Substitutions in a minibinder against a Streptomycetaceae S1 motif domain-containing protein

Target sequence: MGGLPEHPELWAFLEALARGEALSGTVAAIERFGVFVALDHGPAHPLFPGVGFITYPELAWQRFVKASGVVQVGQRVTCEFLQFDTGNLEARLSLRAMQPDPFQEFADRAAVGRNCAAR

Starting binder, 94 residues: SSNFEFLQELMKELKKLSREQLDQLVSALEKFVKEEGIEGVDLSKYREDFELAETKQEAIYVIAKFASAIYEASKDKSPKLYQAIKDALEEIQQ

The site on this S1 motif protein combines strands and loops. The target presents an aromatic patch of F33, F36, F48 and F53, a loop running from H45 to P49, and another around G87 and N88, with the charged E6, E31, R32 and E90 nearby. The starting binder meets the target's L47 with helix 1, its R32 with the end of helix 3, and the aromatic patch with helix 4. All structures here are predicted, and effects on binding are computed from them rather than measured.

Variant 1. F4K with S68K is predicted to bind worse than the starting design. The binder's F4 rests against the target's H7, H45, P46, L47 and L89, while S68 hydrogen-bonds to the target's N88. The lysine variant cannot be placed reliably. Putting a charge in a largely nonpolar site may be costly, but the two effects cannot be separated.

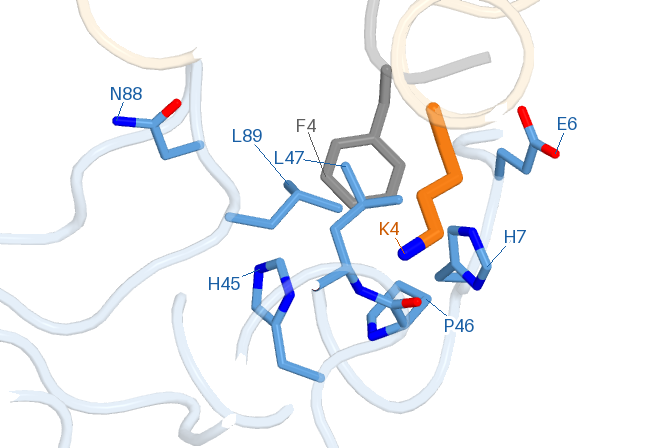
F4K, overlaid on the earlier pose near target H7, H45, P46, L47 and L89, with the old side chain gray, the new one orange and target residues blue. Here and below, any dashes link polar atoms that lie close in one sampled model; the text goes by what most predictions agree on, which may be fewer bonds.

Variant 2. Q8H with Y61F is also predicted to be damaging. In the starting design Q8 lies against the target's L47, and Y61 covers the target's E31, F33, F36, F48 and P49. The substitutions stiffen one side chain and strip the hydroxyl from the other, but the resulting pose is too uncertain to show which matters.

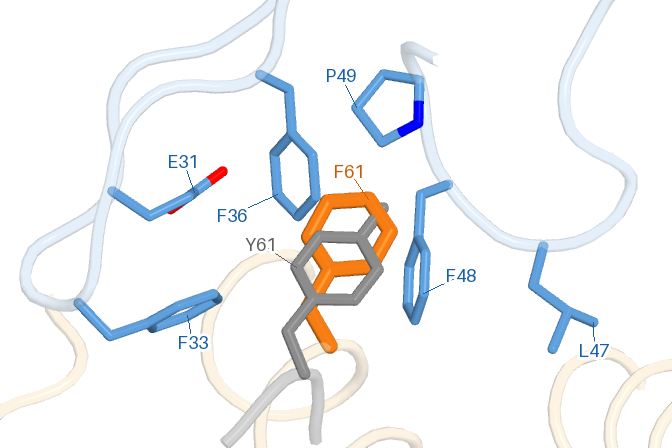
Y61F beside target E31, F33, F36, F48 and P49.

Variant 3. With N3H alone, predicted affinity rises sharply. The asparagine in helix 1 only grazes the target's G87, whereas histidine settles against it, plausibly because glycine leaves the backbone open to a flat ring. The binder's Q8 also gains a hydrogen bond to the target's H7. The gain comes even though binder E58 leaves target R32, and binder E72 moves off target G87 toward the like-charged D85. This becomes the best design so far.

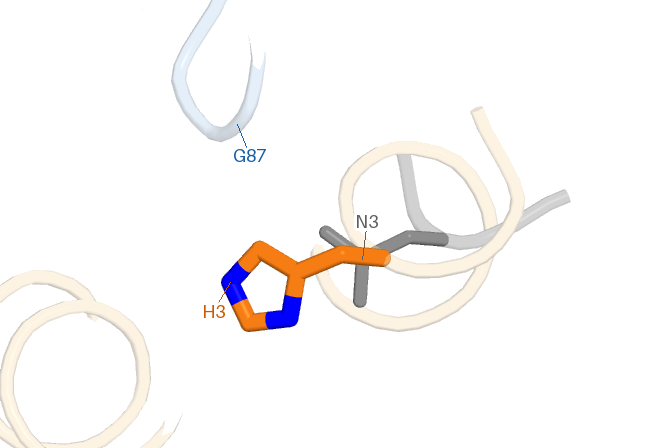
N3H beside target G87.

Variant 4. Q8Y is predicted to bind much worse than the N3H design. Glutamine here both hydrogen-bonds to the target's H7 and touches its L47. No dependable pose emerges with tyrosine, whose large, rigid ring probably cannot reproduce that arrangement. Q8 stays.

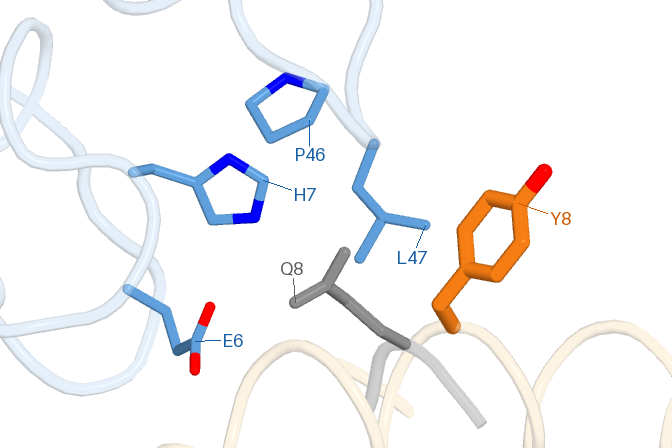
Q8Y near target H7, P46 and L47.

Variant 5. A64I with K65A is predicted to be strongly deleterious, and the placement of the binder becomes uncertain. A64 touches the target's F48. K65 lies along the target's F33, F36, F48 and F53 and forms a salt bridge with its E90. Alanine has neither the reach nor the charge to do this, which makes K65A the likelier cause, though it is not tested alone.

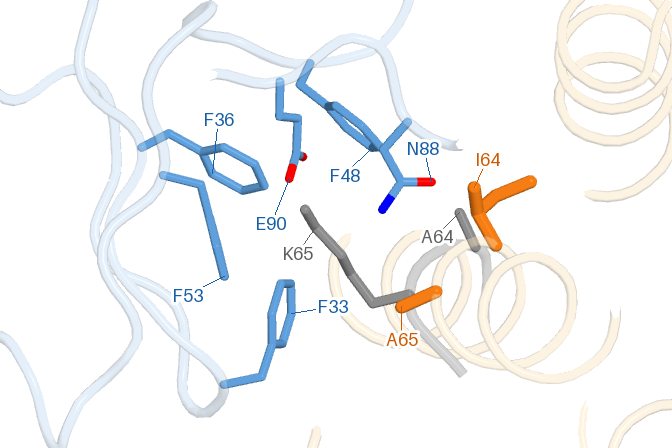
K65A and A64I near target F33, F36, F48, F53 and E90.

Variant 6. Predicted affinity falls with Q8M and S68Y. Methionine loses the hydrogen bond to the target's H7 and only brushes its P46 and L47. Tyrosine trades the serine's hydrogen bond for contact with the target's G87, N88 and L89. The binder's N-terminus gains contacts with target E6, but binder H3 leaves target G87 and binder F4 leaves target H45 and N88. The added surface apparently does not repay these losses.

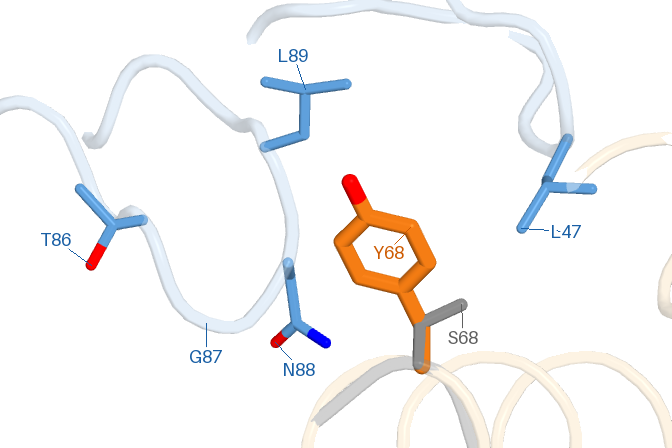
S68Y beside target G87, N88 and L89, with the earlier binder overlaid on the new pose.

Variant 7. D49N with Y61W is predicted to be beneficial. Binder position 49, in helix 3, stays at the fringe of the target's R32 and F33. Tryptophan keeps the tyrosine's contacts with the target's F33, F36, F48 and P49, reaches its E31, and hydrogen-bonds to the backbone of its L47. A broader ring with an NH donor is the likelier source of the gain, although removing the aspartate's charge may contribute. Both substitutions enter the best design so far.

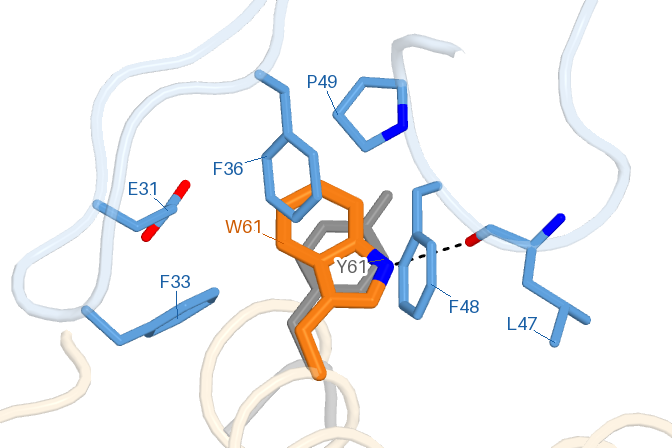
Y61W among target E31, F33, F36, L47, F48 and P49.

Variant 8. E58R with S68N is predicted to bind far worse. The binder's E58 sits against the like-charged target E31, so arginine looks attractive on charge alone, yet the variant has no trustworthy pose. Arginine might be too long or be repelled by the target's R32, or asparagine might upset the serine's hydrogen bond to target N88. Neither substitution is kept.

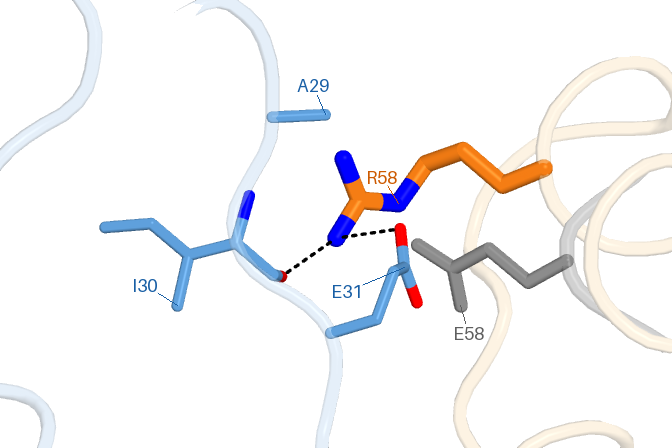
E58R near target A29, I30 and E31.

Variant 9. F4Y with W61L brings a large fall in predicted affinity. Tyrosine keeps most of the phenylalanine's neighbors but loses the target's P46. Leucine gives up the target's F36 and P49 along with the hydrogen bond to the L47 backbone, and binder A64 parts from target F48. A new salt bridge between binder E58 and target R32 does not compensate, which suggests that covering the aromatic patch matters more.

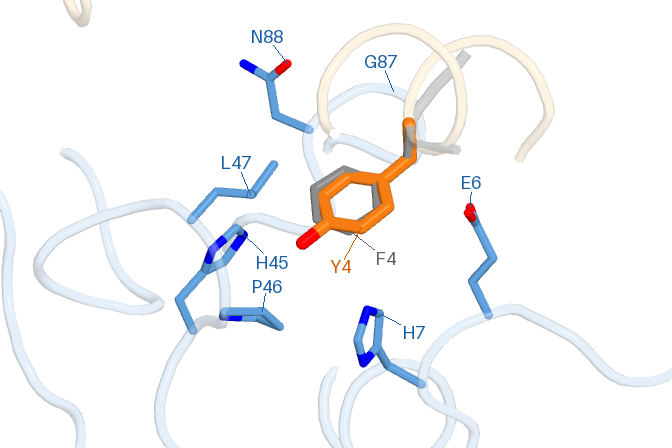
F4Y near target H7, H45, P46, L47 and N88.

Variant 10. F4L with E5D is predicted to be highly damaging. Leucine no longer reaches the target's H45. Aspartate gains a hydrogen bond to the target's H7 but remains beside its negatively charged E6, now in direct contact. The binder's Q8 loses its close fit against target H7, while binder L7 meets target L47. The smaller side chain at position 4 may fill its site less well, and aspartate is also a poorer helix former than glutamate.

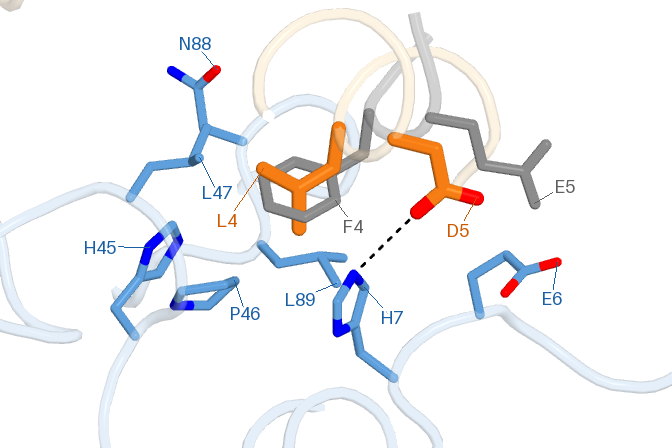
F4L and E5D near target E6, H7, H45, P46 and L47.

Variant 11. L7M, on its own, is predicted to bind much worse. The leucine makes only glancing contact with the target's L47, G87 and N88, and methionine retains just a light touch on L47. So small a change in contacts does not explain so large a loss. The leucine may help position helix 1.

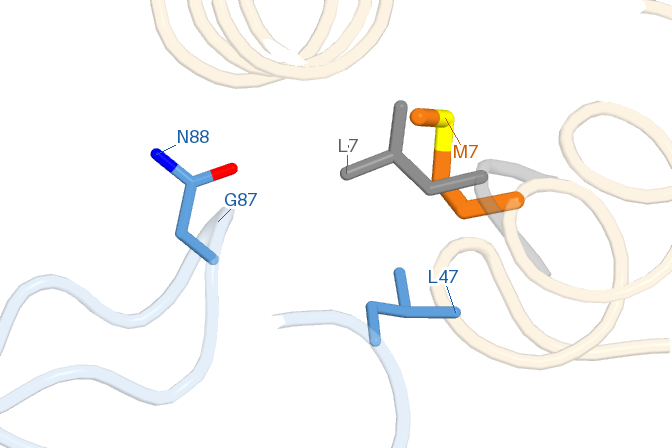
L7M near target L47, G87 and N88.

Variant 12. For A64V with K65V, predicted affinity falls steeply. V64 still touches the target's F48. V65 keeps the target's F33 and F48 but loses F36, F53 and the salt bridge to E90. As in variant 5, the likely problem is that a short nonpolar residue cannot replace lysine, whose chain crosses the rings and delivers a charge beyond them.

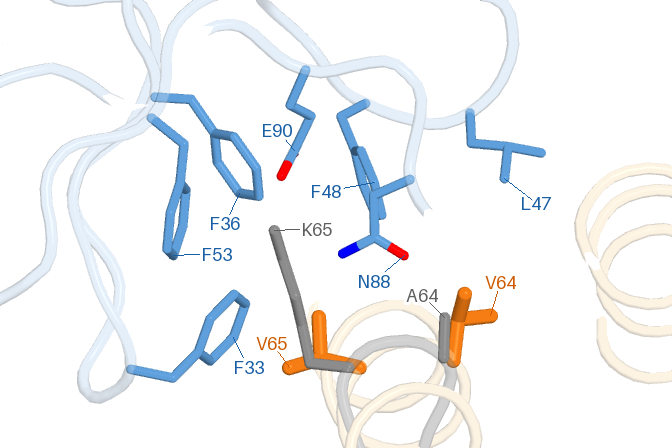
K65V and A64V near target F33, F36, F48, F53 and E90.

Variant 13. E58S with A64I is predicted to be advantageous. Serine replaces a like-charge contact with a hydrogen bond to the target's E31, and isoleucine offers more nonpolar surface to the target's F48. In helix 1, binder L7 closes on target L47 and binder E5 touches target E6. Either substitution could supply the gain, and both join the best design so far. Since I64 is compatible with an improvement here, K65A looks still more likely to explain variant 5.

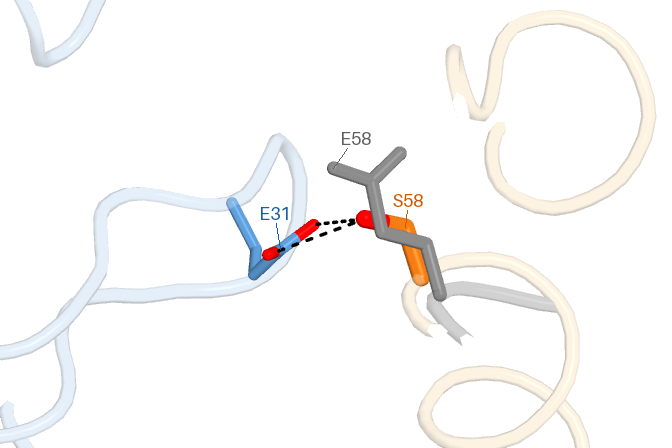
E58S beside target E31.

Variant 14. F4Y with W61M is predicted to bind far worse than that design. Tyrosine leaves the target's H7 and H45 to L47 for its W11 and T86, hydrogen-bonding to the T86 backbone and retaining L89. Methionine keeps the tryptophan's neighbors but cannot donate the hydrogen bond to the target's L47 backbone. Binder S68 and E72 gain hydrogen bonds to the backbone of target G87, but these seem a poor exchange for the original contacts.

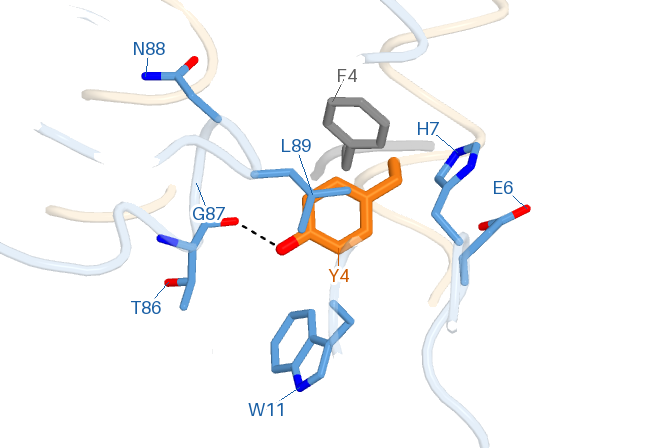
F4Y near target H7, W11, T86 and L89.

Variant 15. M11Q with S68Q is predicted to be strongly deleterious. Q11 swaps nonpolar contact with the target's L47 for a hydrogen bond to its backbone, and Q68 bonds to the backbone of target G87 in place of N88. Meanwhile binder H3 loses target G87, and binder W61 loses target F33. The longer residue at position 68 may nudge the binder out of register, though the polar residue at position 11 could also be responsible.

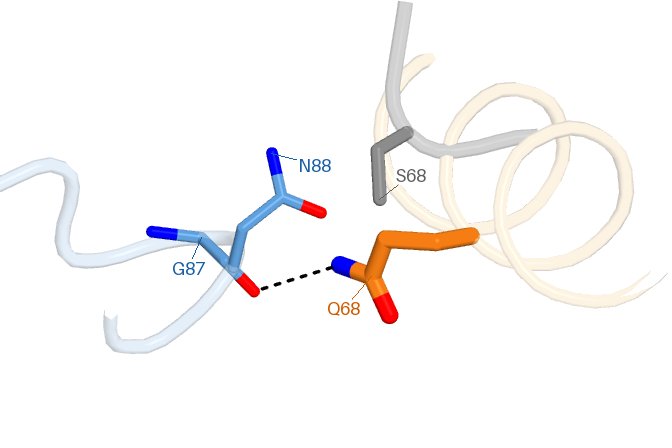
S68Q beside target G87 and N88.

Variant 16. With M11I and E48Y, predicted affinity falls. Isoleucine still touches the target's L47. The binder's E48, in helix 3, forms a salt bridge with the target's R32, whereas tyrosine finds no stable partner. The lost charge pair is the most visible explanation, although a cost from the branched isoleucine cannot be excluded.

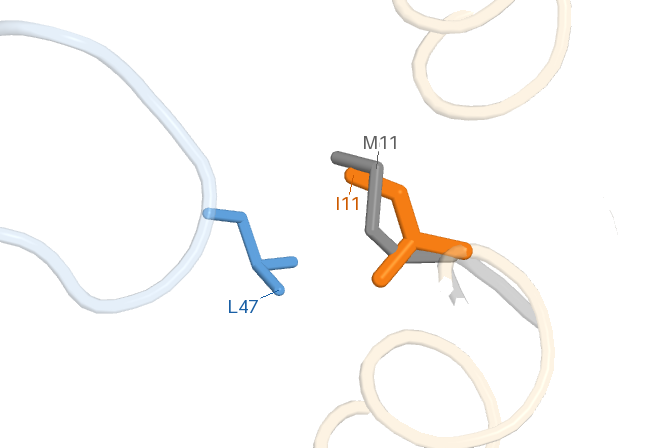
M11I beside target L47.

The best design overall is variant 13, which carries N3H, D49N, E58S, Y61W and A64I. It has a confidently modelled interface and is predicted to bind far better than the start.

Final sequence: SSHFEFLQELMKELKKLSREQLDQLVSALEKFVKEEGIEGVDLSKYRENFELAETKQSAIWVIIKFASAIYEASKDKSPKLYQAIKDALEEIQQ

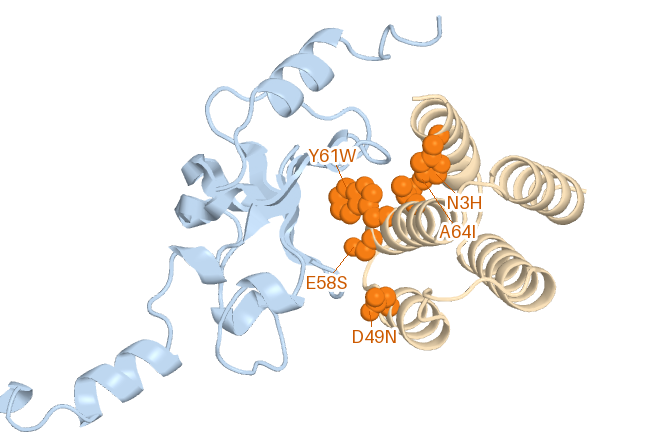
The whole final complex, with the target pale blue, the binder pale orange and side chains that differ from the start shown as orange spheres.

The predictions favor a binder that covers the target's aromatic patch with helix 4. This calls for tryptophan at position 61, combining a broad ring with a hydrogen bond to the target's L47 backbone, and lysine at 65, spanning the rings to reach the target's E90. Nonpolar V62 and I64 flank them. Small hydroxyl side chains suit the edges, with S58 bonding to target E31 and S68 to target N88, while an acid at binder position 48 pairs with target R32.

In helix 1, the predictions favor histidine at position 3 against the target's G87, phenylalanine at 4 between the target's H7, H45 to L47 and L89, and glutamine at 8 for the target's H7. Binder L7 and M11 give the target's L47 nonpolar partners.

They argue against shortening K65, replacing W61 with an aliphatic residue, enlarging S68, or exchanging F4, L7 or Q8, even for similar residues. Only N3H, Q8Y and L7M are tested singly, so the other preferences are inferred from pairs. New hydrogen bonds and salt bridges repeatedly appear in variants predicted to bind worse, so they are best sought where the existing nonpolar contacts can be preserved.